Interviewer: The target is a DUF6924 domain-containing protein: MTPLPKPGDLTSLVVRTDFTDDMAWNALKAAIEASDSDSATYVNDPAYARVTVQELVDIADSNTSTYLFLADATTMTEDQRPLLAVDLFGEASRTFRLPPRWYGEISANLCIANLDFADYADATDESGNFRGFGED

The starting minibinder is: MKIDAVDVVKMLKTGEKPDDMSKEDYIKFLEAAAEFLAEAKNLSPDTLERRKKIYDRLLKLAKKLEEQ

Folding the sequences together gives this model.
């Protein structure tokens, strides 16, 4: 498997794994950039088509990222375009879903180590989706 | 002064002072952001190491601006 690229300074990797709909991919990027235009290093390489979470954990020995985000088949087909966040270090293979509007905040907090991956993963709803920390 | 991770990332990536803030206030903001990160509780060893790197970057930026 091709090694993952190094993310740009203070960005997170957003890795495309479903290549069936380029318009969905472009819509996802627009949704992410609506909240933060400089927060993502996009990986749009068919070499990662249908890559599994476990395969990503297995190749994470370079430690270029301790987490990443997947744009998978669910991301491309569901109206809410939920990204899949993947832990590669603390609790390797742990995941949670997030809508693109939360990407910028989550990416920034993980990048500066203000919060851990687990802080978000523990706060998901029953469907595994992050909707906020329950603020009023 | 409120510390927002998105703002911290933006400042570290650009090194740019906001137009509506004095140099002295910007330096104080960077130092306050570093103190904020230093006070946050840690849940893992990885978080502690990464936070130290960000802490050092914020202080280095502030020191560079003081020397101008």
């Amino acid at each position: 498997m091709t090694p993952l690229p190094k993310p740009g300074d203070l960005t997170s990797l957003v890795v495309r794994t479903d290549f069936t709909d380029d318009m969905a991919w472009n819509a996802l990027k627009a949704a992410i950039e609506a909240s933060d235009s400089d927060s993502a290093t996009y990986v749009n390489d068919p070499a990662y088509a249908r890559v599994t979470v476990q395969e990503l954990v297995d190749i994470a020995d370079s430690n270029t990222s301790t987490y990443l985000f997947l744009a998978d088949a669910t991301t491309m087909t569901e109206d809410q375009r939920p990204l899949l966040a993947v832990d590669l270090f603390g609790e390797a293979s742990r995941t949670f879903r997030l809508p693109p509007r939360w990407y910028g905040e989550i990416s920034a907090n993980l990048c500066i180590a203000n919060l851990d991956f687990a802080d978000y993963a523990d706060a998901t709803d029953e469907s595994g989706n992050f909707r906020g920390f329950g603020e009023d | 002064m409120k510390i927002d991770a998105v703002d911290v990332v933006k400042m570290l990536k650009t090194g740019e002072k906001p137009d509506d803030m004095s140099k002295e206030d910007y330096i104080k903001f960077l130092e306050a952001a570093a103190e904020f990160l230093a006070e946050a509780k840690n849940l893992s060893p990885d978080t502690l190491e990464r936070r130290k790197k960000i802490y050092d970057r914020l202080l280095k930026l502030a020191k560079k601006l003081e020397e101008q």

Designer: Every structure and binding outcome here is a model's prediction, not a measurement.

Interviewer: In round 1, binder Asp46 rests against target Phe89, and binder Thr47 hydrogen-bonds to target Asp116. Do Asp46→Gln and Thr47→Ile enhance predicted affinity over the start?

Designer: No, it is comparable, so the start remains the running best. Gln46 adds contact with target Thr66 while Ile47 gives up the hydrogen bond, perhaps an even trade.

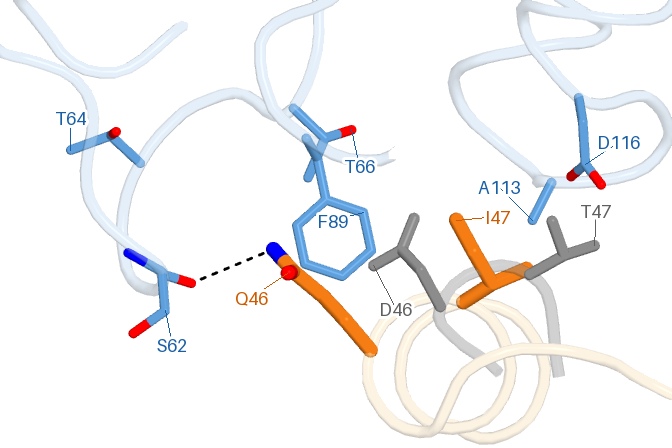
Asp46→Gln and Thr47→Ile near target Thr66, Phe89 and Asp116, with old side chains gray, new ones orange and target residues blue. These views use one predicted model apiece and draw its polar contacts as dashes; the text follows the consensus of the predictions, so the two can differ.

Interviewer: Binder Val9, in helix 1, touches target Leu10 and Ala108. Do Val9→Ile and Asp46→Met leave modelled binding better or worse?

Designer: Neither; it looks about equal, and neither is kept. Ile9 also reaches target Ile112, while Met46 exchanges target Phe89 for Thr66, apparently for no net benefit.

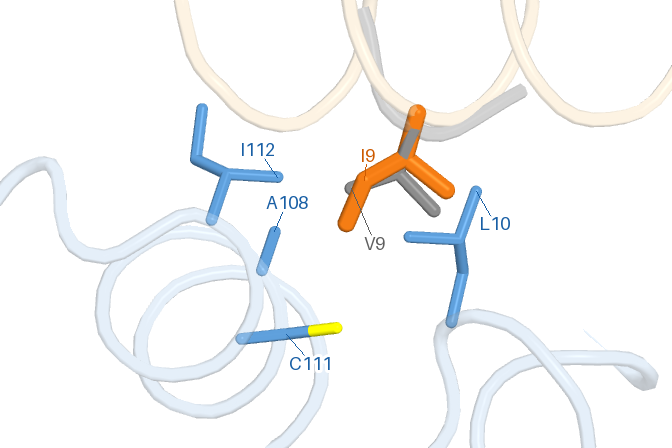
Val9→Ile beside target Leu10, Ala108 and Ile112.

Interviewer: Binder Val8 touches target Ile112, and binder Arg57 forms a salt bridge with target Asp9. Would Val8→Trp and Arg57→Tyr leave binding unaffected?

Designer: No, predicted binding drops. The variant has no reliably modelled placement, so crowding by tryptophan and loss of the charge pair are only possible explanations.

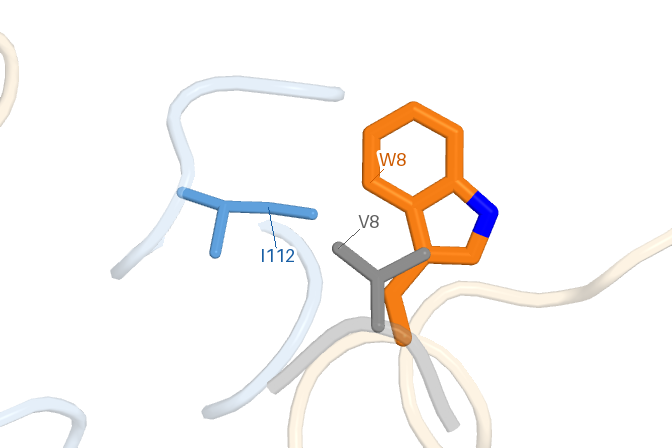
Val8→Trp beside target Ile112.

Interviewer: In binder helix 3, Arg50 hydrogen-bonds to the target backbone at Leu110, and Arg51 at Ala113 and Asn114. Do Arg50→Trp and Arg51→Thr cost affinity?

Designer: Yes, predicted affinity is lost, and the binder's position becomes uncertain. Removing those hydrogen bonds may matter, but neither substitution is isolated.

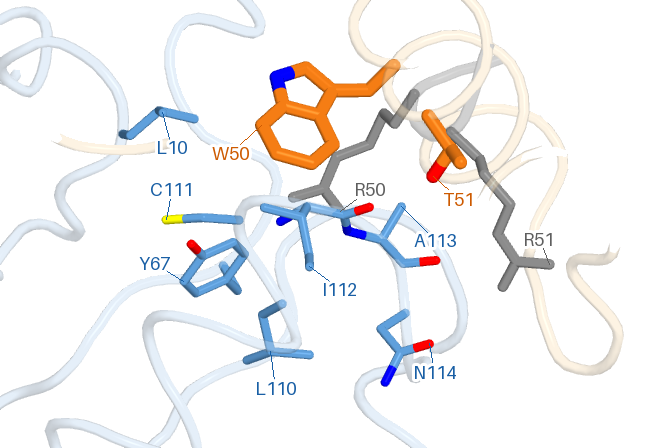
Arg50→Trp and Arg51→Thr, overlaid on the earlier pose, near target Leu110, Ala113 and Asn114.

Interviewer: Round 5 pairs Arg50→Glu with Ile54→Val, where the binder meets target Ile112. Is affinity enhanced over the running best?

Designer: Yes, computed affinity is enhanced, and both carry forward. Val54 still meets Ile112, and Glu50 only grazes target Ala113. Binder Phe36 and Lys41 now engage target Asn114, which may outweigh the lost contacts.

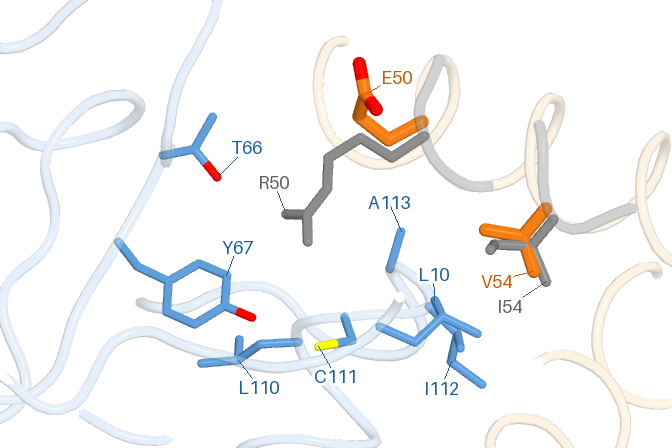
Arg50→Glu and Ile54→Val near target Leu110, Ile112 and Ala113.

Interviewer: Binder Leu37 now brushes target Ile112, and the binder's loop residue Ser44 hydrogen-bonds to target Asp116 through backbone and side chain. Is binding better or worse with Leu37→Ala and Ser44→Ala?

Designer: Far worse, in the prediction. Ala37 has no lasting contact, Ala44 loses both bonds, and binder Lys41 and Leu43 lose interactions with target Asn114 and Leu115. The whole loop seems to loosen.

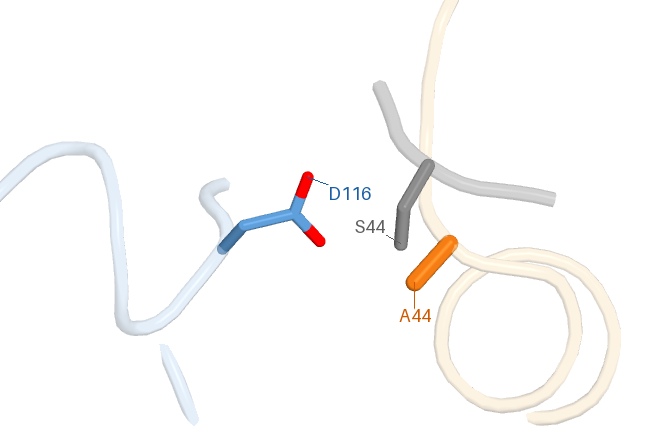
Ser44→Ala beside target Asp116.

Interviewer: Binder Lys13 touches target Leu10 and holds target Asp38 by a salt bridge and a backbone hydrogen bond. Asp46 still lies against target Phe89. Would Lys13→Gln and Asp46→Tyr leave binding unchanged?

Designer: No, binding is expected to rise, making this the running best. Gln13 bonds to the target backbone at both Asp9 and Asp38, and Tyr46 spans target Thr66 and Phe89. Either could account for the gain.

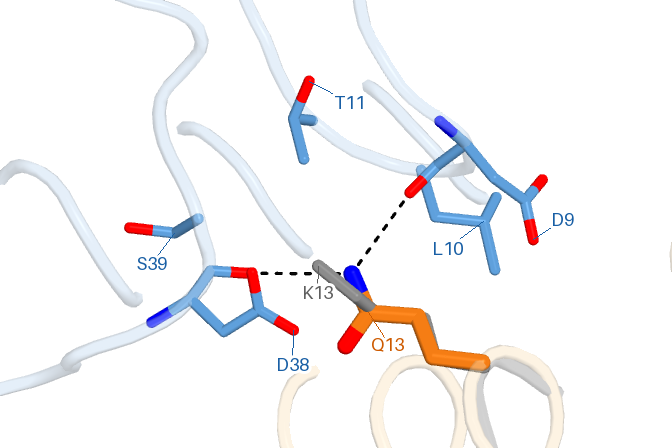
Lys13→Gln near target Asp9, Leu10 and Asp38.

Interviewer: Binder Val6 skims target Asp36, Gly104, Glu105 and Ala108, and binder Val9 sits against that alanine. Does a variant with Val6→His and Val9→Phe lose affinity?

Designer: Yes, modelled affinity falls. His6 hydrogen-bonds to target Asp36, and Phe9 reaches target Leu10, Cys111 and Ile112. But the binder shifts, and its Val8 and Leu12 lose their packing, suggesting that the added bulk displaces helix 1.

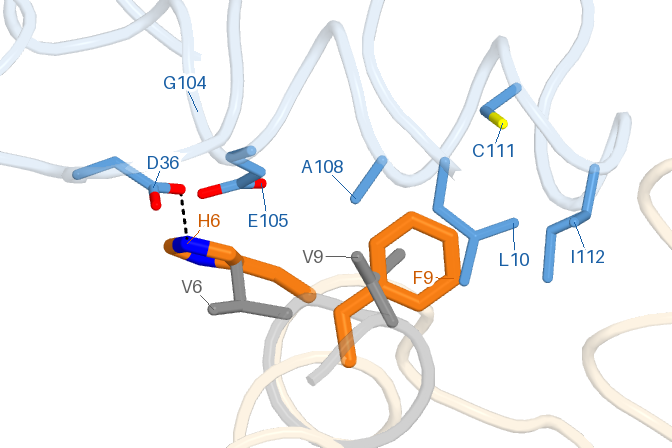
Val6→His and Val9→Phe near target Leu10, Asp36, Ala108 and Ile112.

Interviewer: Round 9 makes Gln13→Arg and Tyr46→Glu, replacing the backbone-bonding glutamine and the ring on target Thr66 and Phe89. Is affinity enhanced?

Designer: No, it is predicted to diminish. Arg13 gains a salt bridge with target Asp36 but drops the bond to target Asp9, and Glu46 touches only Phe89. Those losses may outweigh the new charge pair.

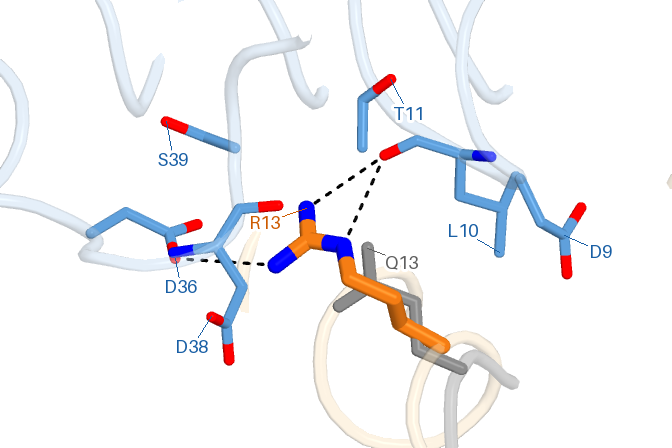
Gln13→Arg near target Asp9, Asp36 and Asp38.

Interviewer: Binder Leu43 leans on target Leu115, and binder Arg51 hydrogen-bonds to target Ala113 and Asn114. Tell me whether Leu43→Tyr with Arg51→Lys binds better or worse.

Designer: Far worse, as modelled. Tyr43 finds no stable partner here, Lys51 hardly reaches the target, and binder Ser44 loses a bond to target Asp116. Lysine may be unable to reproduce arginine's hydrogen bonds and so leave the loop unanchored, though the substitutions come together.

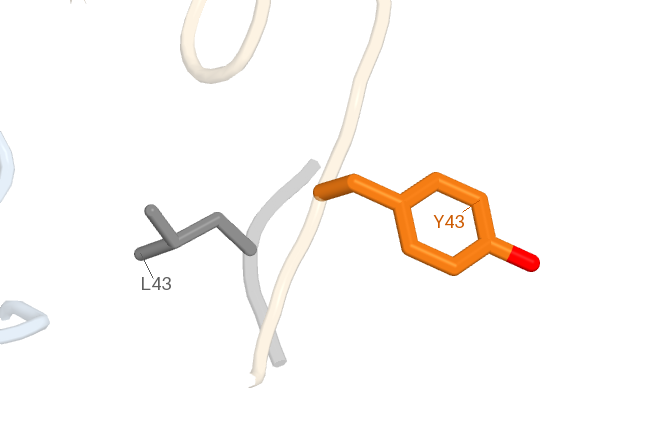
Leu43→Tyr with the old binder overlaid on the new pose, and no target residue near enough to draw.

Interviewer: Binder Lys41 touches target Asn114, Arg51 has those same hydrogen bonds, and Arg57 pairs with target Asp9. Is it true that Lys41→Arg, Arg51→Lys and Arg57→Asn would leave binding unaffected?

Designer: No, predicted binding drops sharply. There is no dependable pose to interpret, but removing two arginine anchors at once is a plausible cause.

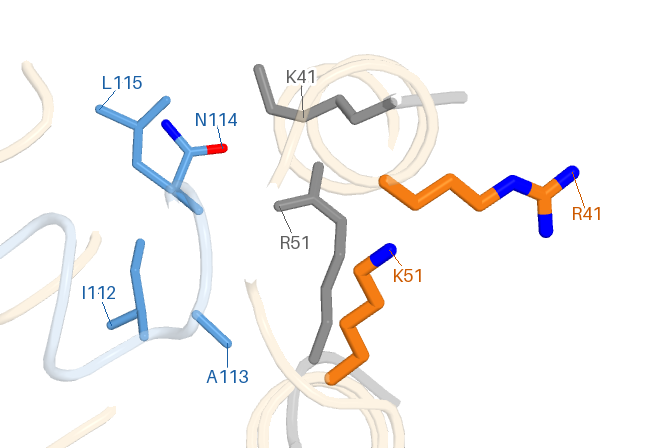
Arg51→Lys and Lys41→Arg, overlaid on the earlier pose, near target Ala113, Asn114 and Leu115.

Interviewer: Binder Gln13 still bonds to target Asp9 and Asp38, and Lys41 still meets target Asn114. Is affinity lost with Gln13→Lys and Lys41→Asp?

Designer: Yes, the computed loss is large. Lys13 resumes its earlier contacts, but Asp41 disengages, and binder Leu43 and Ser44 release target Leu115 and Asp116. A negative charge may suit this loop poorly because it faces an acidic patch.

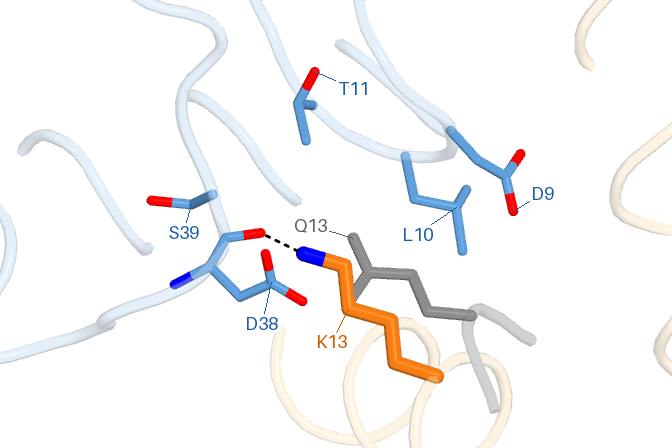
Gln13→Lys near target Asp9, Leu10 and Asp38.

Interviewer: In the running best, Leu43 touches target Leu115, Tyr46 covers target Thr66 and Phe89, and Glu50 grazes target Ala113. Do Leu43→Tyr, Tyr46→Asp and Glu50→Arg enhance affinity?

Designer: Yes, predicted affinity is enhanced, and all three are kept. With Arg51 present, Tyr43 lies across target Leu115 and Asp116 and hydrogen-bonds to target Asp119 and the Asn114 backbone. Asp46 and Arg50 both bond to target Thr66, and Arg50 also contacts target Tyr67 and Leu110. Together these probably offset placing Asp46 near the like-charged target Asp87.

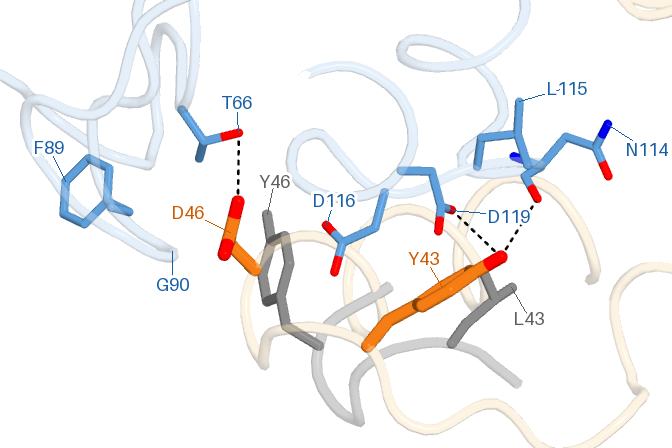
Leu43→Tyr and Tyr46→Asp near target Thr66, Phe89, Leu115 and Asp119.

Interviewer: Binder Phe36 now scarcely meets target Asn114, while Ser44 holds target Asp116 through backbone and side chain. Tell me whether Phe36→Leu and Ser44→Ala leave the binder holding the target more or less tightly than the running best.

Designer: More tightly, by prediction, so both carry forward. Leu36 remains peripheral and Ala44 keeps only the backbone bond, so the contacts don't explain the gain. Alanine's acceptance here hints that its earlier setback came from Leu37→Ala or the different surroundings.

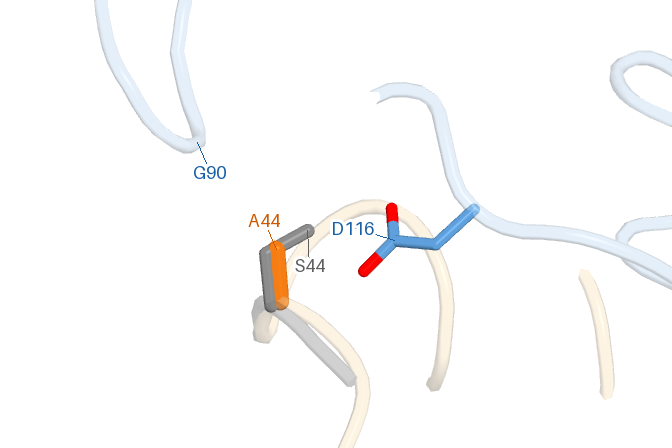
Ser44→Ala near target Gly90 and Asp116.

Interviewer: With binder Ala44 bonded to target Asp116 and Arg57 paired with target Asp9, would Ala44→Gly and Arg57→Leu leave binding unaffected?

Designer: No, modelled binding falls steeply. The salt bridge and backbone bond disappear, and binder Tyr43 lets go of target Leu115 and Asp119. Leucine cannot pair with a charge, and glycine may make the loop too flexible.

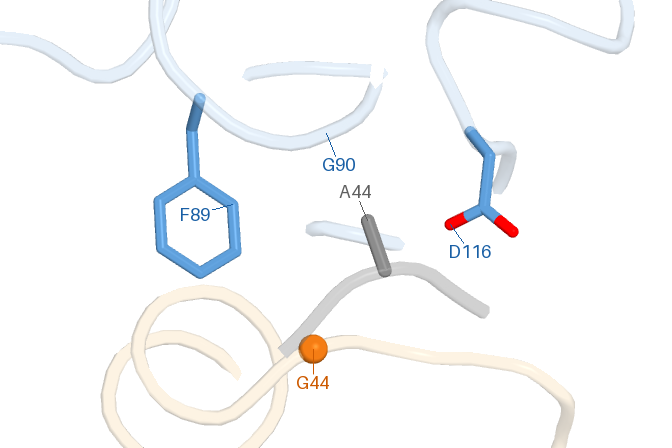
Ala44→Gly near target Phe89, Gly90 and Asp116.

Interviewer: Binder Asp46 contacts target Thr66 and Phe89, close to Asp87, and binder Arg57 retains its salt bridge. Does the variant with Asp46→Asn and Arg57→Trp lose affinity?

Designer: Yes, a loss is predicted. Asn46 keeps its contacts without the like charge, but Trp57 trades target Asp9 for packing against target Leu10, and binder Arg50 loses its bond to Thr66. The missing salt bridge is a likely contributor.

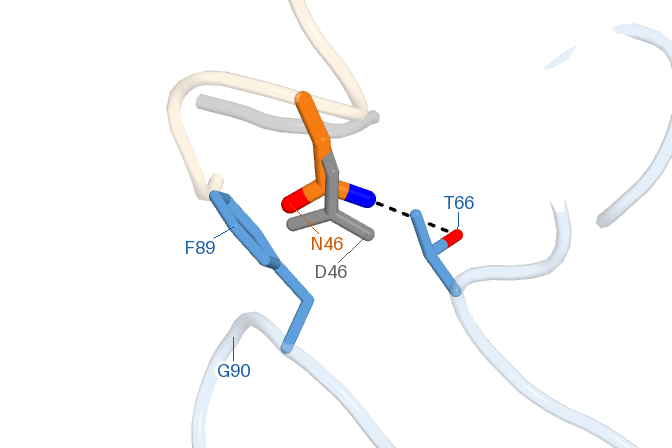
Asp46→Asn near target Thr66, Phe89 and Gly90.

Interviewer: Which design is best overall?

Designer: The one from round 14, predicted to bind far better than the start, with a confidently modelled interface. Its net substitutions are Lys13→Gln, Phe36→Leu, Leu43→Tyr, Ser44→Ala and Ile54→Val.

Its sequence is: MKIDAVDVVKMLQTGEKPDDMSKEDYIKFLEAAAELLAEAKNYAPDTLERRKKVYDRLLKLAKKLEEQ

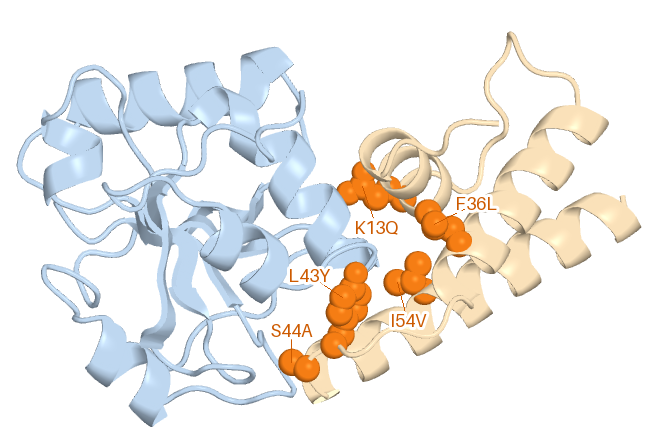
The final complex, with the target pale blue, the binder pale orange and side chains that differ from the start as orange spheres.

Interviewer: What does this target want from a binder?

Designer: The predictions favor compact nonpolar side chains at binder positions 5, 8, 9, 12 and 54, covering target Leu10, Ala108 and Ile112. Around that patch they favor polar partners: Gln13 and Arg51 for the target backbone, and Arg57 for target Asp9. In the binder's loop, they favor Tyr43 reaching target Asp119, provided Arg51 stays, and a backbone at position 44 that bonds to target Asp116. Binder positions 46 and 50 are more tolerant, though Asp46 and Arg50 both engage target Thr66 in the best design.

They disfavor bulky aromatics at binder positions 8 and 9, alanine at 37, aspartate at 41, glycine at 44, and replacing Arg51 or Arg57. Because every round combines substitutions, each of these preferences is an inference.